Design review of a minibinder against N-acetylglucosamine-induced protein 1

The target was N-acetylglucosamine-induced protein 1 from Helotiales incertae sedis, possibly a single domain of it.

Target sequence: MAAAPFHLTETDRATLSMTDEEFVPYTWKDLKAAIAKNDLSILPRSPSNLRRYIDWSQEIISNKSSTATFLLQSRLLWVDPESSQPPDRQIRPNNPEPFADESDYKIIYNDWPYGLTVDITHVVVWMKTRLAVNEQGELTPESKARVEEFVDRTFTQRMRIEGASDDSVMYFKNIPKLQSVGTVEHFHVLLRGAKKGLLDEWTQCDVPMYLR

Starting binder sequence: MTREDAERVSRKLREEAQLDEEEVEEFLRRLREAEAASDAPRIPVYFLGRNYVYYDGDIYAFGNY

Backbone model:
């Protein structure tokens, strides 16, 4: 196993000392508590996913690439590296109103998810438009309402039609920390018991890096 | 770290991470300190909740999200 290029927390070091079978996945209840406290740093990746993330980060550095370049070119396919247009021209939204045009956002799996029980799916909603924030980087009330409407319409209501409980969808947006890409807006959605048919529809049959 | 490398890092921190001038100066101070303490080609710097790695005159950022 290659050494990590970045600082490992004590939790990360403990995780790397165990096997996936020894690792106890975090539950929906654990996840809910972490989101309520706005403290997701306590949720580790599984041992195998943490190792994959470390290996990937070394490849990013070795190739002199970036997380943003990886996402834009390889995952979102919003930037063609062979285009003569600069990236900011290639990711211009069709509609400045968040969520108004389906081509202005994309739902894909998180490539490096937390170590959660298998009934929990972690997707990320990436956006070409921005959500207004206050000086502290928190969503304005108007932006929060837009996200909540989108999450309810897109995920919650569809899950209910398939029989999911009222407690099957959560979202969060991490604001106080620097984003690895300051120019790519996104927020996270956690789904308990989402069926493959809906996941394929939402993600356009995406396959996360940890299954490849 | 050369003056050109420090300018490149500073520009990236301002433009991509939107750090203000004082934050950039503190980042560079920590980077120089970490560089002096290590012979490793990749120098980690944890700053304002984000993992950075300095390598070959450039900066790379990593995180959970």
């Amino acid at each position: 196993m290659a050494a990590a290029p970045f600082h490992l927390t004590e939790t990360d070091r403990a995780t790397l000392s165990m096997t996936d079978e020894e690792f106890v996945p975090y539950t929906w209840k654990d996840l809910k508590a972490a989101i309520a406290k706005n403290d997701l740093s306590i949720l580790p990746r599984s041992p195998s996913n943490l190792r994959r993330y470390i290996d990937w980060s070394q490849e990013i550095i070795s190739n002199k690439s970036s997380t943003a370049t990886f996402l834009l070119q390889s995952r979102l396919l919003w930037v063609d590296p062979e285009s003569s247009q600069p990236p900011d021209r290639q990711i211009r939204p069709n509609n400045p109103e968040p969520f108004a045009d389906e081509s202005d956002y994309k739902i894909i799996y998180n490539d490096w998810p937390y170590g959660l029980t298998v009934d929990i799916t972690h997707v990320v909603v990436w956006m070409k438009t921005r959500l207004a924030v206050n000086e502290q980087g928190e969503l304005t009330p108007e932006s929060k309402a837009r996200v909540e409407e989108f999450v309810d319409r897109t995920f919650t209501q569809r899950m209910r039609i398939e029989g999911a409980s009222d407690d099957s969808v959560m979202y969060f947006k991490n604001i106080p920390k620097l984003q690895s890409v300051g120019t790519v807006e996104h927020f996270h959605v956690l789904l308990r018991g989402a069926k493959k048919g809906l996941l394929d529809e939402w993600t356009q049959c995406d396959v996360p890096m940890y299954l490849r | 770290m050369t003056r050109e490398d420090a300018e490149r890092v500073s520009r990236k921190l301002r433009e991509e991470a939107q750090l203000d001038e004082e934050e950039v100066e503190e980042f560079l101070r920590r980077l120089r300190e970490a560089e002096a303490a290590s012979d490793a080609p990749r120098i980690p710097v944890y700053f304002l909740g984000r993992n950075y790695v300095y390598y070959d005159g450039d900066i790379y950022a990593f995180g959970n999200y």

All structures and effects on binding described here were predicted by computation, and none was measured.

The first design made the binder substitutions Asp56→Ile and Phe62→Ser, and was predicted to perform far worse than the start. Loop residue Asp56 had formed a salt bridge with target Lys64, while Phe62, on the third strand, had nestled among target Phe6, Tyr53, Trp56, Ser57, Ile60 and Ile61. The variant could not be placed reliably, plausibly because it lost both a charge pair and an aromatic anchor. The start remained the working design.

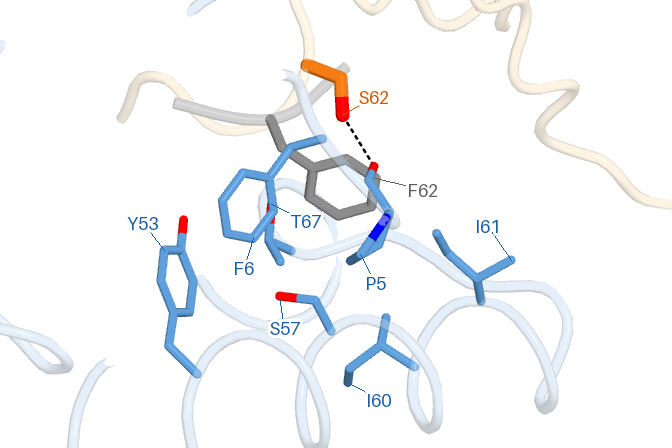
Phe62→Ser near target Phe6, Tyr53 and Ile61, with the old side chain gray, the new one orange and target residues blue. Each close-up shows one of several predicted models, with close polar atoms joined by dashes; the discussion ignores those that don't recur across predictions.

My guess from the prediction was that Ala17→Val with Asp56→Thr weakened binding. Ala17, in the first helix, had no steady target contact, and threonine could not keep the salt bridge to target Lys64. That loss was a possible cause, although the binding geometry was uncertain.

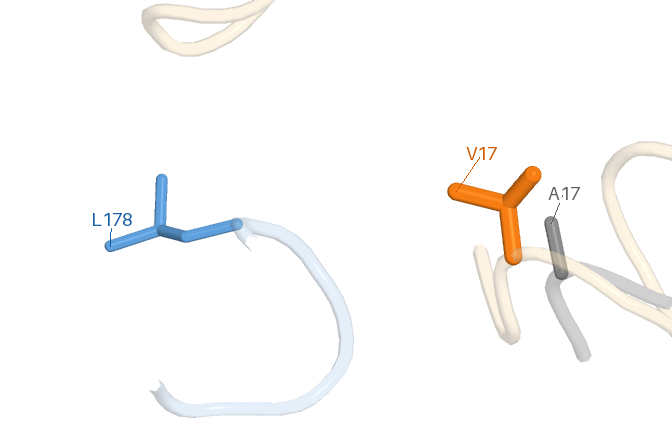
Ala17→Val near target Leu178.

In this binder, Arg42→Tyr with Arg50→Ala sharply reduced predicted binding. Loop residue Arg42 had only grazed target Pro5 and Gln58, whereas Arg50, on the second strand, had rested against target Leu178 and Gln179. Alanine probably lacked that reach, but no dependable complex emerged to confirm it.

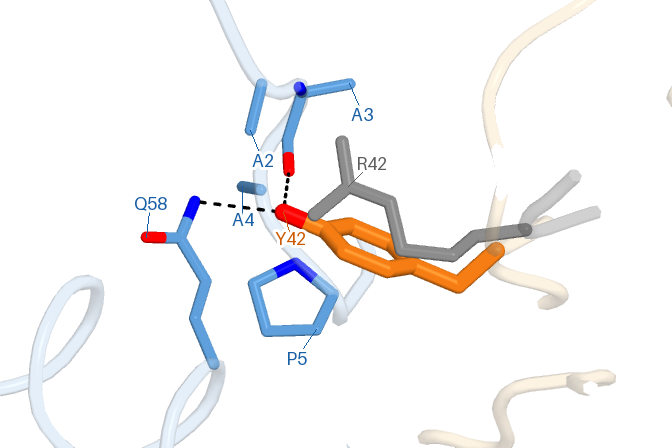
Arg42→Tyr near target Pro5 and Gln58.

The design with Gly49→Ala and Tyr60→Ala was computed to perform far worse than the working design. Gly49 had no lasting contact, while Tyr60, on the third strand, had covered target Ile61, Lys64 and Ser65. Removing the ring or restricting the glycine's loop could each explain why the binder found no clear placement.

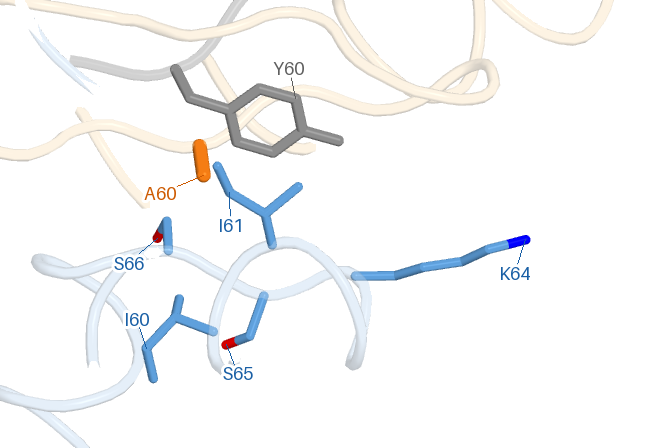
Tyr60→Ala near target Ile61, Lys64 and Ser65.

My reading of the prediction was that Arg50→Glu with Val53→Ile greatly weakened binding. The first reversed a charge beside target Leu178 and Gln179, and the second enlarged a strand residue seated against target Pro5, Phe6 and Ile61. The complex was too uncertain to separate their effects.

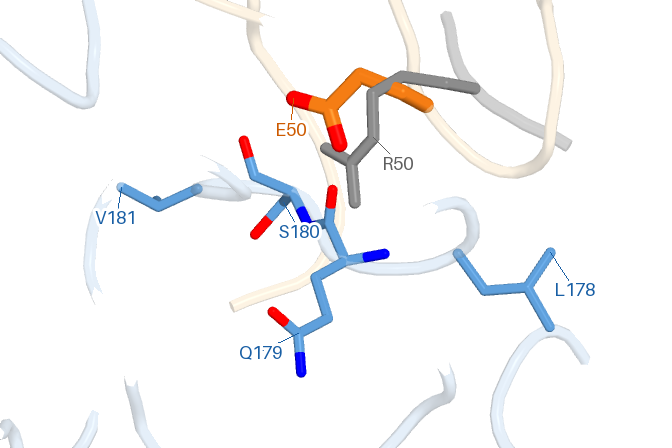
Arg50→Glu near target Leu178 and Gln179.

Together, Ala17→Leu and Gln18→Tyr greatly boosted predicted binding. Neither position had engaged the target steadily before. Loop residue Tyr18 now lay against target Pro176 and Gly182 and hydrogen-bonded to Arg130 and the Gly182 backbone, a site apparently suited to a ring with a polar tip. Leu17 only brushed target Pro176, Lys177 and Gln179. Elsewhere, binder Arg42 gained a hydrogen bond to target Gln58, and binder Tyr65 met target His186. The contacts pointed to Tyr18, but it was never tested alone. This became the working design.

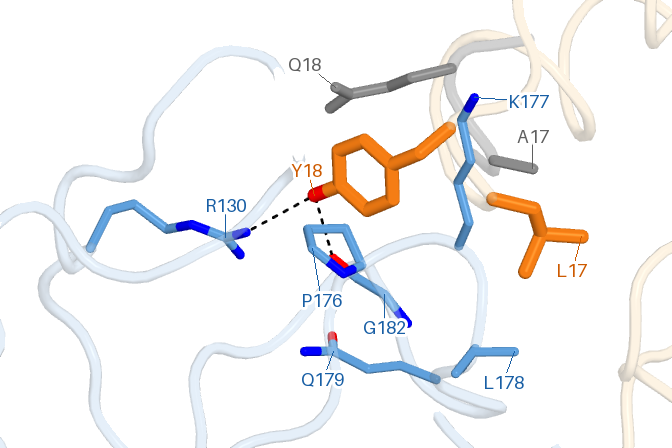
Gln18→Tyr and Ala17→Leu near target Arg130, Pro176 and Gly182.

Against the target, the Glu23→Tyr and Val53→Tyr variant was predicted to fare far worse than the new working design. Glu23, in the second helix, had formed a salt bridge with target Lys177. Tyrosine removed that charge, and at binder position 53 it may have crowded target Pro5, Phe6 and Ile61, though the arrangement was unresolved.

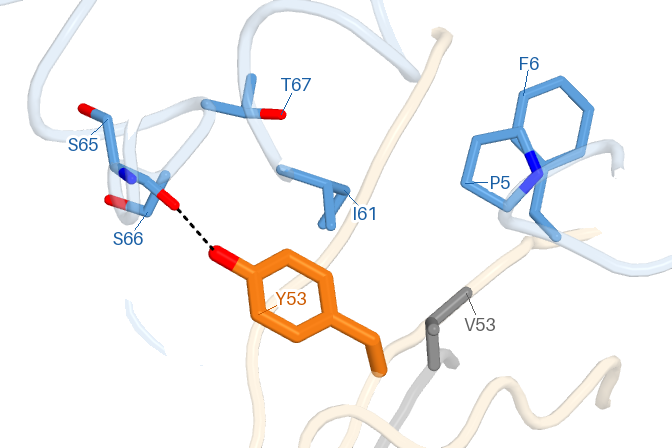
Val53→Tyr near target Pro5, Phe6 and Ile61.

Judging by the computation, Leu48→Tyr with Tyr60→Phe weakened binding. Binder loop position 48 still only skimmed target Leu178. Phe60 kept target Ile61 and Lys64 but lost Ser65, perhaps for want of the hydroxyl. Despite gains elsewhere, binder Arg50, Asn51 and Tyr65 lost hydrogen bonds to the target backbone, so the cause may not have been local.

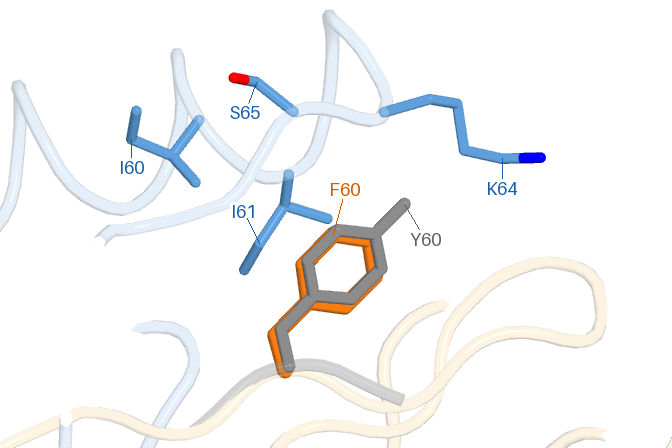
Tyr60→Phe near target Ile61, Lys64 and Ser65.

In this binder, Glu16→Asn with Tyr65→Phe reduced predicted binding. Position 16, in the first helix, stayed against target Thr183. The terminal Tyr65 had occupied a site including target Leu71, Asn110, Trp126, Val181, His186 and His188, with a backbone hydrogen bond to Asn174. Phe65 lay instead by target Phe6, Leu50, Tyr53 and Ile54, suggesting that the hydroxyl helped select the original, partly polar site.

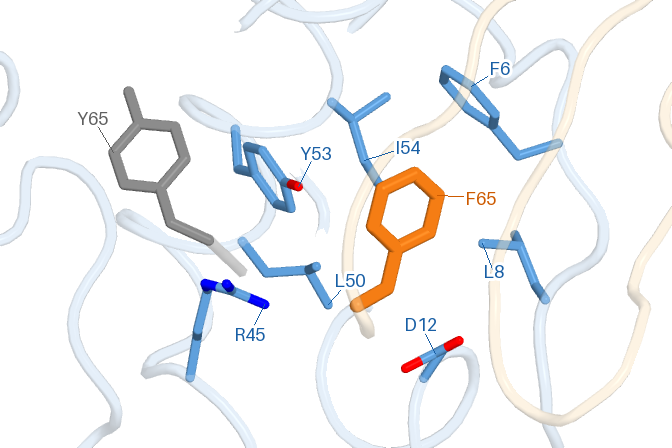
Tyr65→Phe near target Phe6, Leu50, Tyr53 and Ile54, with the old binder laid onto the new pose.

The design with Tyr60→Met and Tyr65→Ser performed far worse than the working design in the prediction. Met60 touched target Ile60 and Ile61 but left Lys64 and Ser65. Binder Ser65 made only a hydrogen bond to target His186, probably a poor exchange for tyrosine's broad packing. Binder Arg42 also lost its hydrogen bonds to target Gln58.

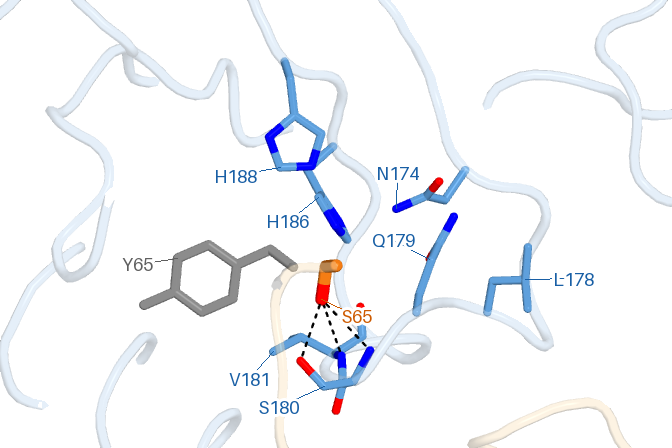
Tyr65→Ser near target Asn174, Val181, His186 and His188.

My guess from the modelling was that Pro44→Val with Arg50→Trp weakened binding severely. Pro44, on the first strand, had leaned on target Phe6, and Arg50 had hydrogen-bonded to the backbone of target Pro176, Lys177 and Gln179. Tryptophan cannot match arginine's spread of hydrogen-bond donors, which may be why no convincing complex formed.

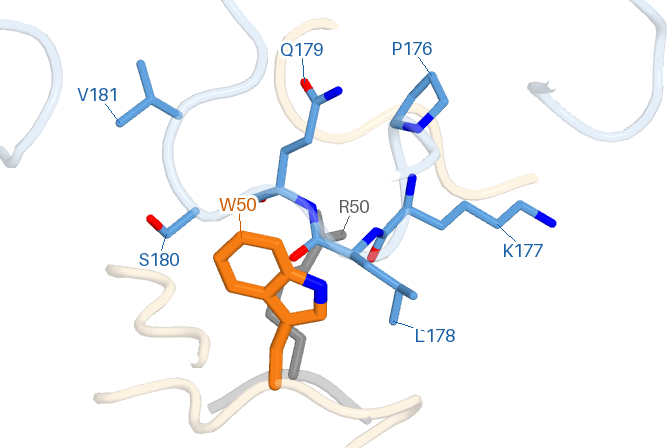
Arg50→Trp near target Pro176, Lys177 and Gln179, with the variant laid onto the earlier pose.

Combining Glu16→Lys with Tyr55→His reduced computed binding. Lys16 still met target Thr183, and His55, on the second strand, still met target Ile61, so the direct contacts did not explain the decline. Indirect losses may have mattered, including the hydrogen bond from binder Tyr18 to target Arg130.

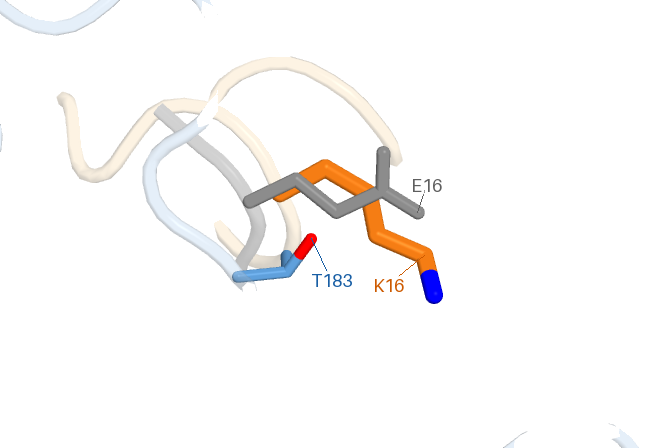
Glu16→Lys near target Thr183.

The Glu16→Gln and Val53→Trp design was predicted to perform far worse than the working design. Its position on the target was uncertain. Glutamine was a modest change beside target Thr183, whereas tryptophan, like isoleucine and tyrosine before it, may have overfilled valine's space by target Pro5, Phe6 and Ile61.

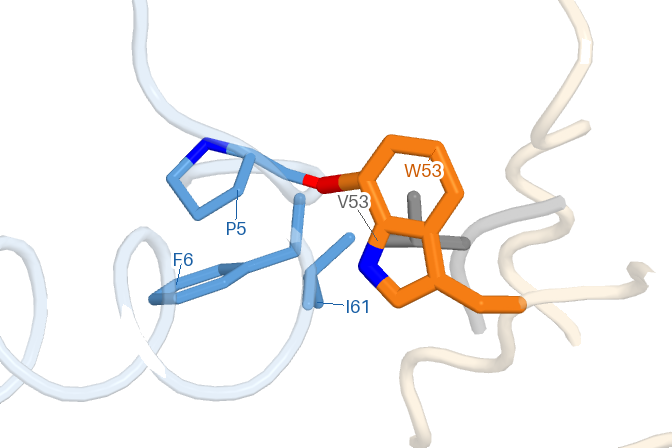
Val53→Trp near target Pro5, Phe6 and Ile61.

As I read the prediction, Glu16→Tyr with Arg42→Tyr greatly weakened binding. Tyr16 kept contact with target Thr183. Arg42 had by now been hydrogen-bonding to target Gln58 and Ser62, while Tyr42 merely rested against target Pro5 and Ile61. That polar patch of the target helix seemed to suit a long, flexible donor better than a ring.

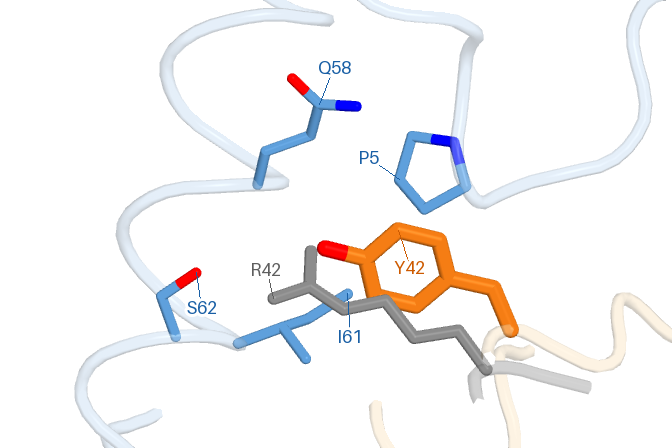
Arg42→Tyr near target Pro5, Gln58, Ile61 and Ser62.

In this binder, Glu23→Gln with Phe62→Tyr sharply reduced predicted binding. Glutamine gave up the charge that paired with target Lys177, and tyrosine added a hydroxyl to a ring in largely hydrophobic surroundings. Either could have been costly, and the modelled complex was too unreliable to say which.

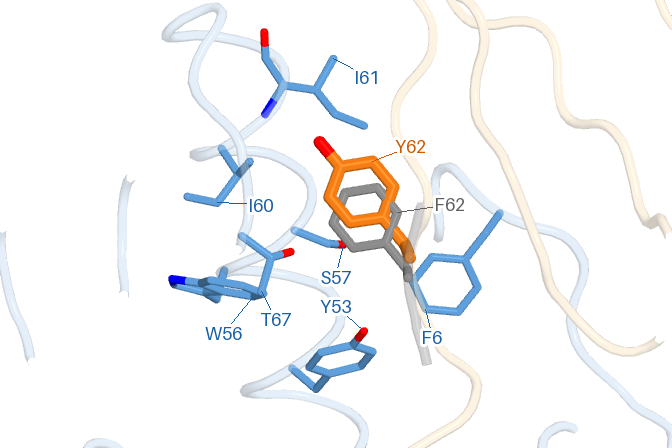
Phe62→Tyr near target Phe6, Tyr53, Trp56 and Ile61, with the variant laid onto the earlier pose.

The design with Tyr46→Gly and Asn51→Ile was computed to fare far worse than the working design. Gly46 retained little of tyrosine's contact with target His7, and may also have loosened the first strand. On the second strand, Ile51 touched target Phe6 and His7 but lost asparagine's hydrogen bond to the His7 backbone.

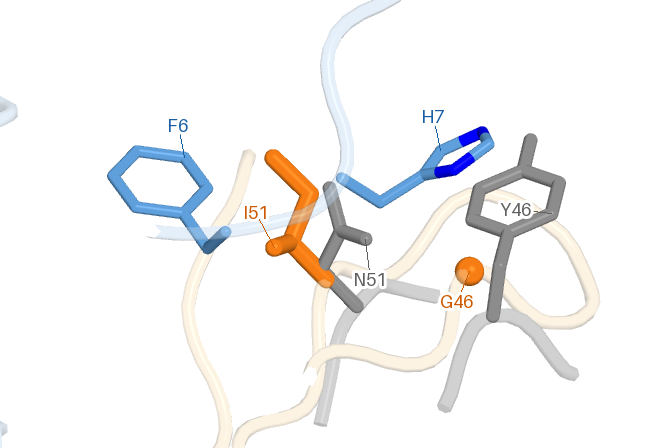
Asn51→Ile and Tyr46→Gly near target Phe6 and His7.

My guess from the computation was that Glu16→Asp with Gly63→Gln weakened binding greatly. Aspartate shortened the side chain beside target Thr183. The backbone of Gly63 had hydrogen-bonded to target Arg45 and Tyr53, and a side chain may have disturbed that loop, although there was no trustworthy geometry to inspect.

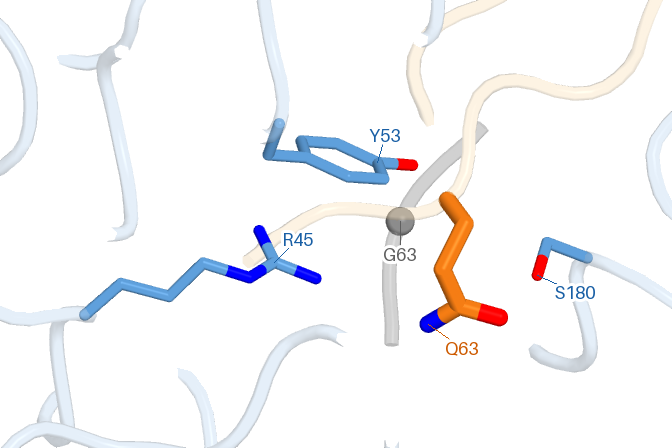
Gly63→Gln near target Arg45 and Tyr53, with the variant laid onto the earlier pose.

Together, Asp5→Glu and Ala40→Glu boosted predicted binding. Neither position, in the first helix and a loop respectively, contacted the target steadily before or after, so direct contacts did not explain the gain. Elsewhere, binder Asn64 gained hydrogen bonds to target Asn110 and the Trp112 backbone, and the backbone of binder Tyr65 bonded to target Ser180, while binder Tyr60 and Phe62 lost some packing. Both substitutions were kept.

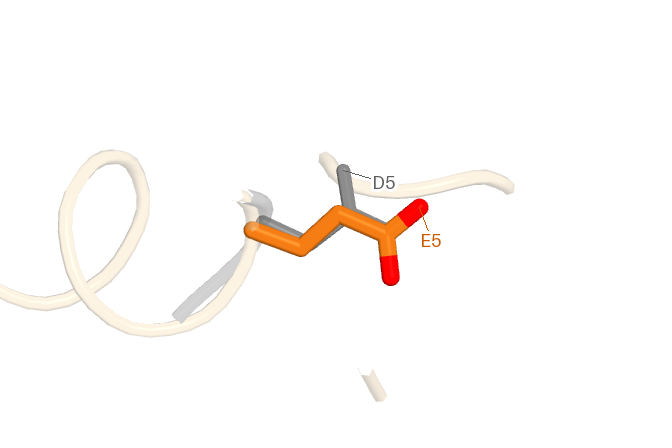
Asp5→Glu, with no target residue close enough to be drawn.

That design was the best overall, carrying Asp5→Glu, Ala17→Leu, Gln18→Tyr and Ala40→Glu. It was predicted to bind far better than the start, with a confidently modelled interface.

Final binder sequence: MTREEAERVSRKLREELYLDEEEVEEFLRRLREAEAASDEPRIPVYFLGRNYVYYDGDIYAFGNY

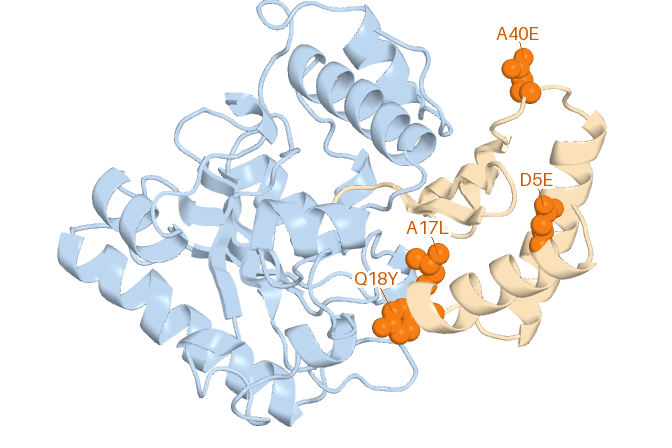
The final complex, with the target pale blue, the binder pale orange and side chains that differ from the start as orange spheres.

The predictions favored a closely fitted hydrophobic center, with binder Pro44, Val53, Tyr55, Tyr60 and Phe62 covering the surface around target Phe6 and Ile61. They also favored tyrosines that combined packing with hydrogen bonding, at binder position 18 by target Arg130 and Gly182, and at position 65 by target Trp126 and His188. Around these, the preferred binder used Arg42 for target Gln58 and Ser62, Arg50 and Asn51 for exposed target backbone, and acidic Glu23 and Asp56 for target Lys177 and Lys64. Its terminal loop added hydrogen bonds through Gly63 and Asn64.

Because substitutions always came in pairs, each single-position preference remained an inference. On that basis, the predictions argued against enlarging binder Val53, giving Gly63 a side chain, stripping interface rings, or replacing the arginines and salt-bridging acids. Even exchanges between phenylalanine and tyrosine at binder positions 60, 62 and 65 accompanied losses. Both predicted gains came from leaving the established interface residues alone and changing positions that had no steady hold on the target.